A phenylalanine on one helix of the target, with glutamates nearby and aspartates on the neighboring strands, gave this site its mix of greasy and acidic surface. The target was a DUF1902 domain-containing protein from a Poribacteria bacterium, possibly just one domain of it, and the binder was a helical minibinder of 84 residues. All structures were computed, and every shift in binding reflects how a prediction model rated that variant's interface, with nothing measured.

Target sequence: MEVENPKFKRKLFHLDVLIEKQTDCYTAHCLQLDLVTDGDTKADAEAMIVDAISEQITFAIENNLMDHLFQPAPPAEWRKLLYSNHTKKVTLDSEI

Starting binder: MSYEIIKRQFRKLVALIEAVEKEIFPYLNKEEKLKVLRFFQRMAHRLKRLARRSDGKDPEFEREIKELRKYLSEKYDEVRSEKQ

This is the structural model for those sequences.
């Protein structure tokens, strides 16, 4: 019988991203972090928000600033998840 | 994109910078300080880009972003010149 080796503690972040078409770009808004990025295409905006999320969470963990960085977007933005056709769920796997 | 969202992001960035400079920065070495400042510069650059893409124009707010970016650049240069 094989036994799995112990691993470092893992922290999973389940994040909600609203993607919106603007006049000349796309924006991606991570609601848990209230973090916004932009891109020339939907795919660009998606890549930018994933990179920004990873960077911000890494910074927060390394500096013990989670309370400063997890400041969610206002309720009006969260309500858009109920009716928007352009949302994305992002799962970030981070070892502590 | 609404300037309200961008202004909210700016206020959060300023508050974060103030907290870090008060509570964390004094305990960091030179390289750690530079890494933190580069992170802030990337956040400020993103805000500048978002403001430029906004339909509304707010010259005073755009000036505030420029002043923050100048402060971060000057702080970076100051730290870069420190002895270890």
């Amino acid at each position: 019988m094989e036994v799995e080796n112990p691993k470092f503690k893992r922290k999973l972040f389940h994040l909600d991203v609203l993607i919106e078409k603007q006049t000349d770009c796309y924006t991606a808004h991570c609601l848990q972090l209230d973090l916004v990025t932009d891109g020339d295409t939907k795919a660009d905006a998606e890549a930018m928000i994933v990179d920004a999320i990873s960077e911000q969470i890494t910074f927060a963990i390394e500096n013990n600033l989670m309370d400063h960085l997890f400041q969610p977007a206002p309720p009006a933005e969260w309500r858009k998840l109920l009716y928007s056709n352009h949302t994305k769920k992002v799962t970030l796997d981070s070892e502590i | 994109m609404s300037y309200e969202i961008i202004k909210r992001q700016f206020r959060k960035l300023v508050a974060l910078i103030e907290a870090v400079e008060k509570e964390i920065f004094p305990y960091l070495n030179k390289e750690e300080k530079l890494k933190v400042l580069r992170f802030f510069q990337r956040m400020a650059h993103r805000l500048k880009r978002l403001a430029r893409r906004s339909d509304g124009k707010d010259p005073e707010f755009e000036r505030e972003i420029k002043e923050l970016r100048k402060y971060l650049s000057e702080k970076y240069d100051e730290v870069r010149s420190e002895k270890q």

Each design was compared with the parent sequence, meaning the best one found up to that point.

The first design, Lys12→Arg in the binder's first helix, was expected to bind about as strongly as the parent sequence. Lysine formed a salt bridge with target Asp34 and a hydrogen bond to the Gln71 backbone. Arginine kept both and also reached the Pro72 backbone, but the extra contact brought no clear gain, and lysine stayed.

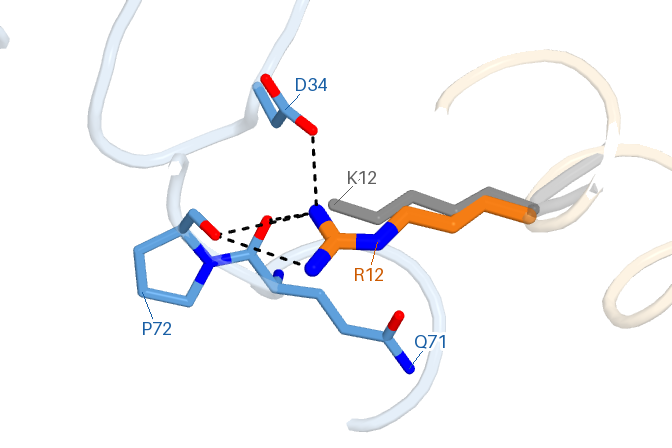
Lys12→Arg beside target Asp34, Gln71 and Pro72, with the old side chain in gray, the new one in orange and target residues in blue. These views use one predicted model apiece and draw its polar contacts as dashes; the text follows the consensus of the predictions, so the two can differ.

Phe39→Lys, in the second helix, was predicted to destabilize the complex severely. The ring had rested against target Glu55, Gln56 and Phe59. Lysine still touched Phe59 and formed a salt bridge with Glu62, but left the other two. A flexible, charged chain was probably a poor substitute for a broad aromatic face.

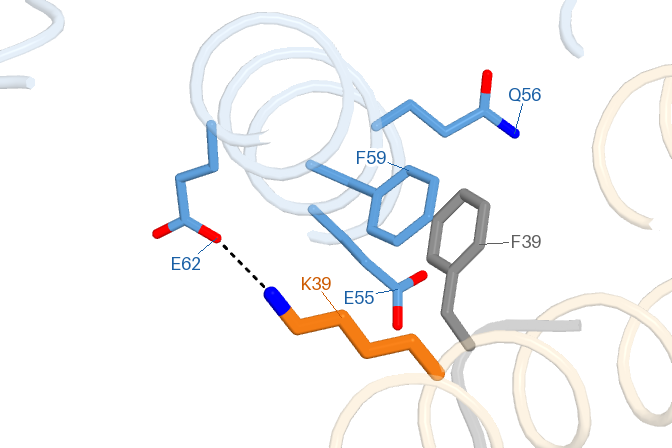
Phe39→Lys with target Glu55, Gln56, Phe59 and Glu62.

With Val36→Trp/Phe39→Val, the design was expected to be a much weaker binder. Tryptophan extended position 36 from target Phe59 to Asn63 and Leu65, while the small valine at 39 lost Gln56. Removing the ring was a plausible cause, though the paired changes could not be separated.

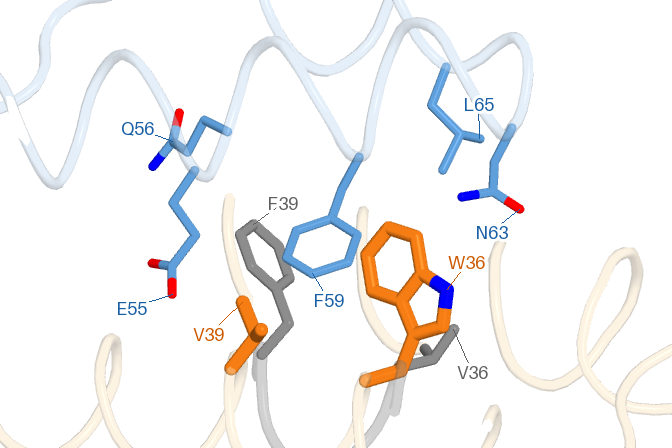
Val36→Trp/Phe39→Val with target Glu55, Gln56, Phe59, Asn63 and Leu65.

Arg53→Lys left the predicted stability essentially unchanged. This second-helix arginine lay against target Cys25 and paired with Asp38 and Asp40. Lysine kept Cys25 and the Asp38 salt bridge, which suggested that the link to Asp40 was dispensable. The parent sequence remained as it was.

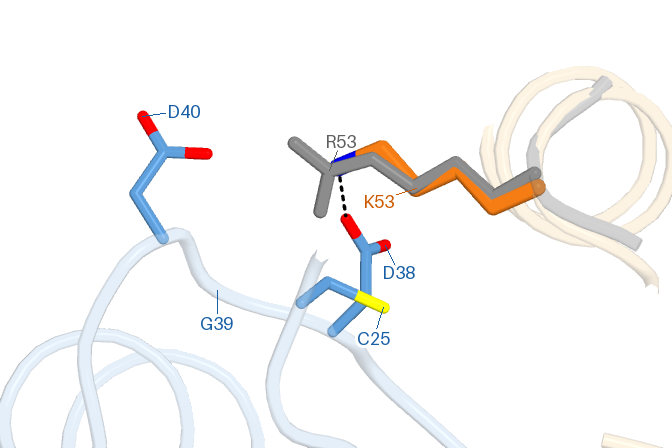
Arg53→Lys near target Cys25, Asp38 and Asp40.

Arg8→Val/Arg53→His was expected to give a weaker binder. In the first helix, Arg8 had paired with target Asp34 and leaned on Pro74, whereas valine only grazed Asp34. Histidine traded the salt bridges of position 53 for hydrogen bonds to Asp24 and Asp38. Both changes withdrew positive charge from an acidic surface, and either could have been responsible.

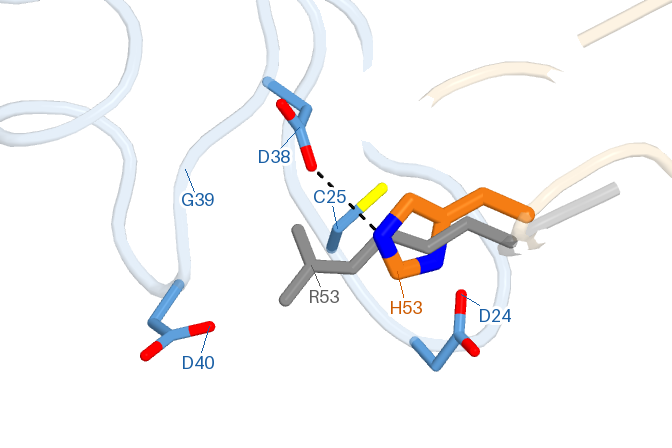
Arg53→His near target Asp24, Cys25, Asp38 and Asp40.

A large destabilization was predicted for Gln9→Tyr/Phe39→His. Gln9, in the first helix, had hydrogen bonded to the side chain and backbone of target Asp34; tyrosine merely brushed Leu35 and Val36. Histidine kept a ring at 39, but a smaller, more polar one that missed Gln56. The loss could not be assigned to one change.

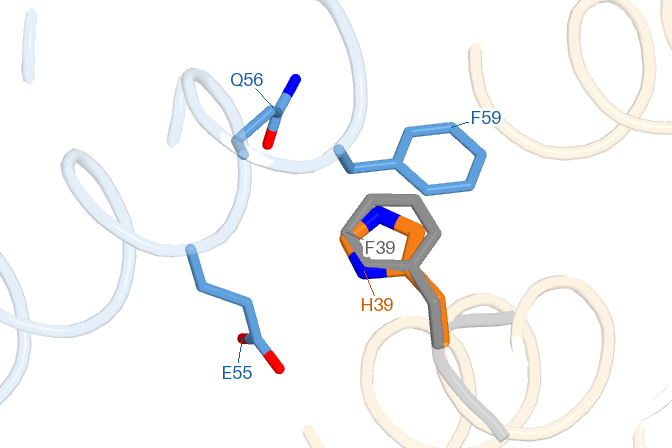
Phe39→His against target Glu55, Gln56 and Phe59.

Asp55→Ser, in a binder loop, was predicted neither to stabilize nor to destabilize the complex appreciably. The aspartate had scarcely reached target Thr23, and serine made no lasting contact, so little seemed to be at stake. The change was not kept.

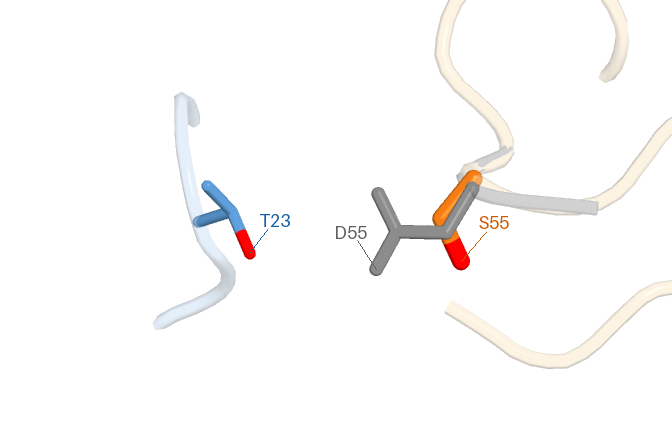
Binder Asp55→Ser near target Thr23.

The Arg8→Asn design was expected to be a weaker binder. Asparagine hydrogen bonded to target Asp34 but gave up the salt bridge and the contact with Pro74. Made alone, this change showed that position 8 mattered, presumably through arginine's charge, its reach or both.

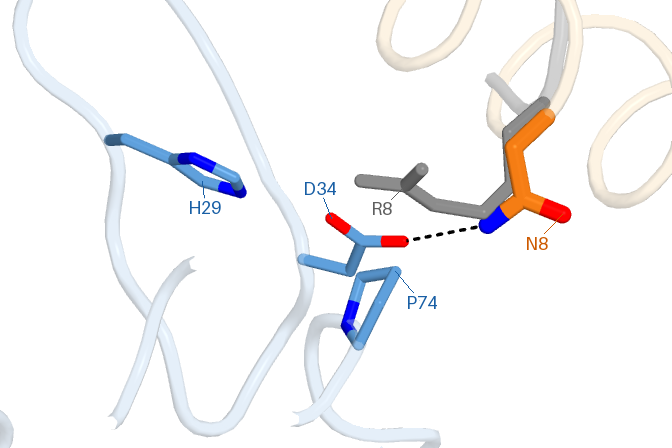
Arg8→Asn with target His29, Asp34 and Pro74.

Arg46→Leu, in the second helix, was predicted to stabilize the complex. Arginine had lain over target Thr37 and formed a salt bridge with Glu55. Leucine kept only Thr37, perhaps covering it more economically while binder Arg42 still paired with Glu55. The first helix's contacts also shifted: Gln9 and Lys12 let go of target Asp34, and Gln9 now bonded to the backbone of target Val36. This design became the parent sequence.

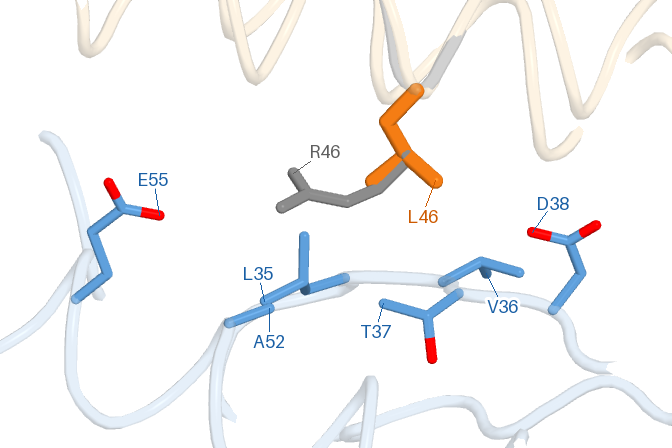
Arg46→Leu among target Val36, Thr37, Asp38, Ala52 and Glu55.

On that background, Gln9→Leu was expected to be a far weaker binder. Glutamine had touched target Leu35 as well as bonding to the Val36 backbone. Leucine sat against Asp34 and Val36, but its side chain cannot hydrogen bond. The backbone of this target strand apparently needed a polar partner.

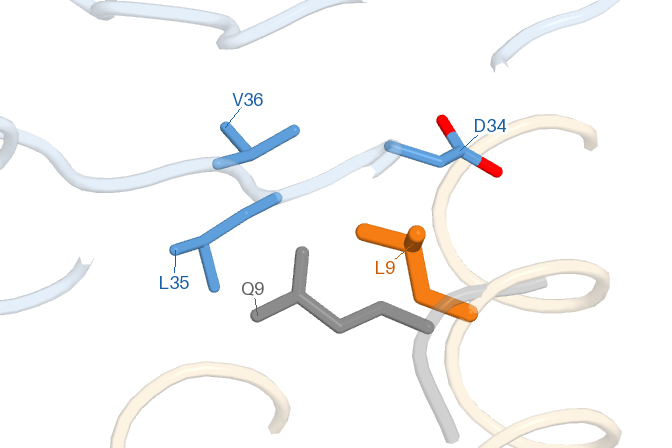
Gln9→Leu beside target Asp34, Leu35 and Val36.

For Phe39→Leu/Arg49→Leu, the prediction was a sharply destabilized complex. The changes removed the ring from target Glu55, Gln56 and Phe59 and the second helix's Arg49 salt bridge with Asp38. The model could not place this binder reliably, so the new contacts were unknown and neither change could be singled out.

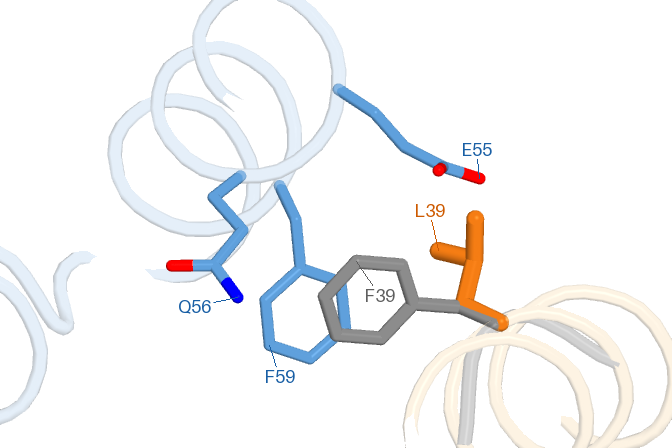
Phe39→Leu, laid onto the earlier design's pose, with target Glu55, Gln56 and Phe59.

Leu46→Phe was predicted to destabilize the complex. The ring kept leucine's contact with target Thr37 and added Met48 and Ala52, so the contacts alone did not explain the loss. With both arginine and phenylalanine ranking below leucine, the spot seemed to suit a medium-sized aliphatic group.

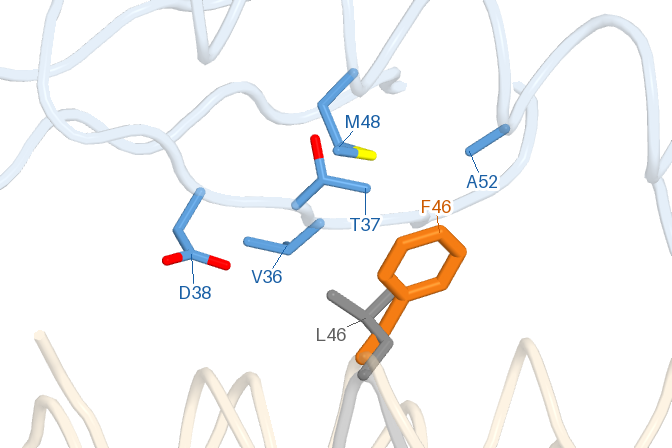
Leu46→Phe near target Thr37, Met48 and Ala52.

A weaker binder was expected from Arg8→Leu/Arg42→Lys. Leucine retained target Pro74 but could not pair with Asp34. In the second helix, lysine preserved the salt bridge to Glu55 without lying against it as arginine had. The result fitted a need for charge at position 8, although Lys42 may have contributed.

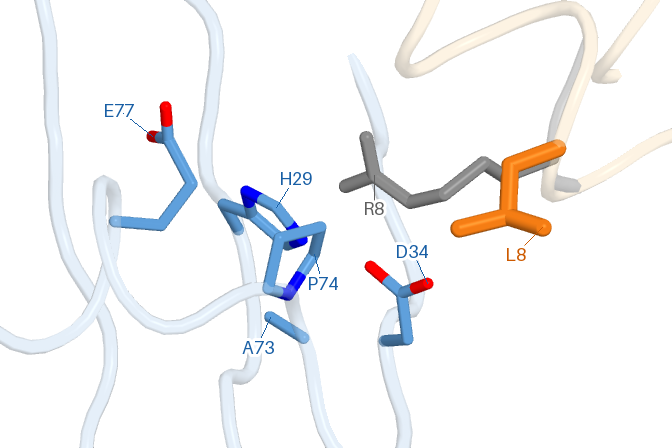
Arg8→Leu with target Asp34, Pro74 and Glu77.

Met1→Leu/Ala19→Leu was expected to make a stronger binder. Like methionine, the N-terminal leucine touched target Thr27 and bonded through its backbone to Gln22. In the first helix, Leu19 met His68 as alanine had, possibly covering more of the ring. Meanwhile binder Lys12 left target Leu33 and Leu69 and returned to Asp34 and Gln71. Since neither changed position found a new partner, the source of the gain was unclear. Both changes entered the parent sequence.

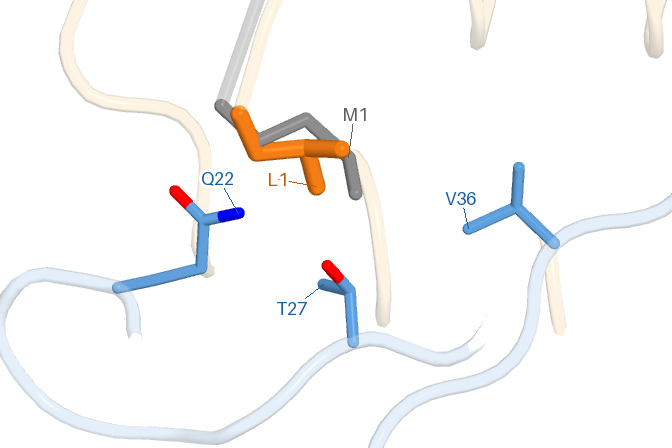
Met1→Leu near target Gln22, Thr27 and Val36.

Leu28→Lys made no clear difference to the predicted stability. This binder loop position had no persistent partner, and lysine gave it a hydrogen bond to target Asn63. Such a bond at the rim probably gains little over bonding to water, and leucine stayed.

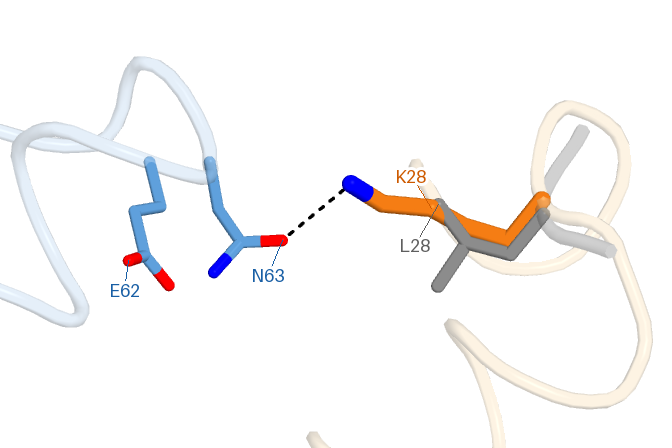
Leu28→Lys near target Glu62 and Asn63.

Gln9→Leu, now made in the updated parent sequence, was predicted to destabilize the complex greatly. Glutamine had still held target Leu35 and the Val36 backbone, and without it no dependable binding arrangement emerged. This agreed with the earlier inference that the strand needed a hydrogen-bonding partner.

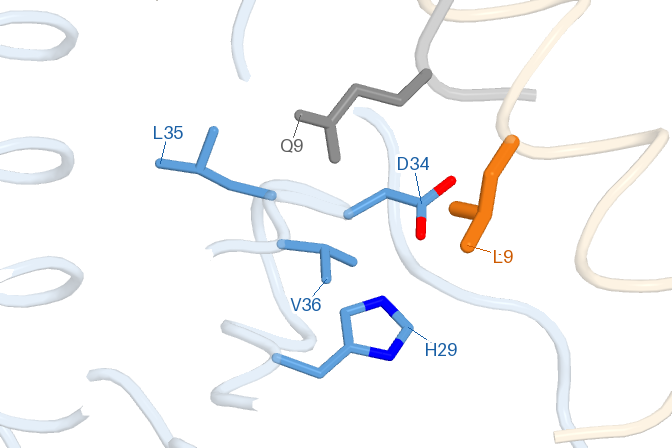
Gln9→Leu with target His29, Asp34, Leu35 and Val36.

The binder carrying Val36→Ile was expected to be neither noticeably stronger nor weaker. Both branched side chains leaned on target Phe59 from the second helix, and the extra carbon found no new partner. Valine was retained.

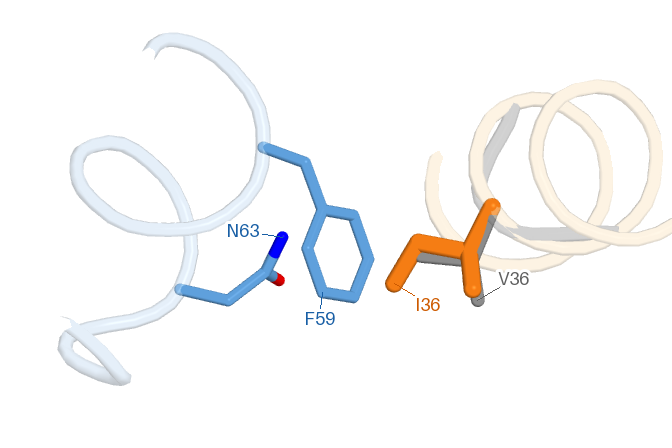
Binder Val36→Ile beside target Phe59 and Asn63.

The best design overall carried Met1→Leu/Ala19→Leu/Arg46→Leu. It was expected to be a much stronger binder than the starting sequence, and its interface was predicted with confidence.

Final binder: LSYEIIKRQFRKLVALIELVEKEIFPYLNKEEKLKVLRFFQRMAHLLKRLARRSDGKDPEFEREIKELRKYLSEKYDEVRSEKQ

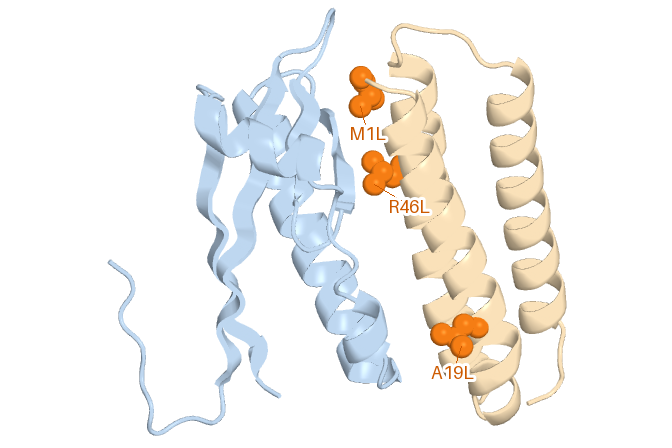
The whole final complex, with the target in pale blue, the binder in pale orange and the side chains that differ from the start as orange spheres.

The predictions favored a binder that covered target Phe59 with nonpolar side chains, above all Phe39, which also spanned Glu55 and Gln56 and was flanked by binder Leu16, Val36 and Phe40. They favored glutamine at binder position 9 to bond with the target strand, arginine at 8 to pair with Asp34, and leucine at 46 over Thr37. Leucines at 1 and 19 helped as a pair, with their separate shares unknown.

Around this core, binder Lys12, Lys35, Arg42, Arg49 and Arg53 met the target's acidic residues. Arginine and lysine served about equally at 12 and 53, as did valine and isoleucine at 36, and the loop changes at 28 and 55 had little effect. The predictions argued against replacing Phe39, putting a hydrophobic residue at 9, neutralizing position 8 or placing phenylalanine at 46. Added contacts or salt bridges were no guarantee of a better modelled complex.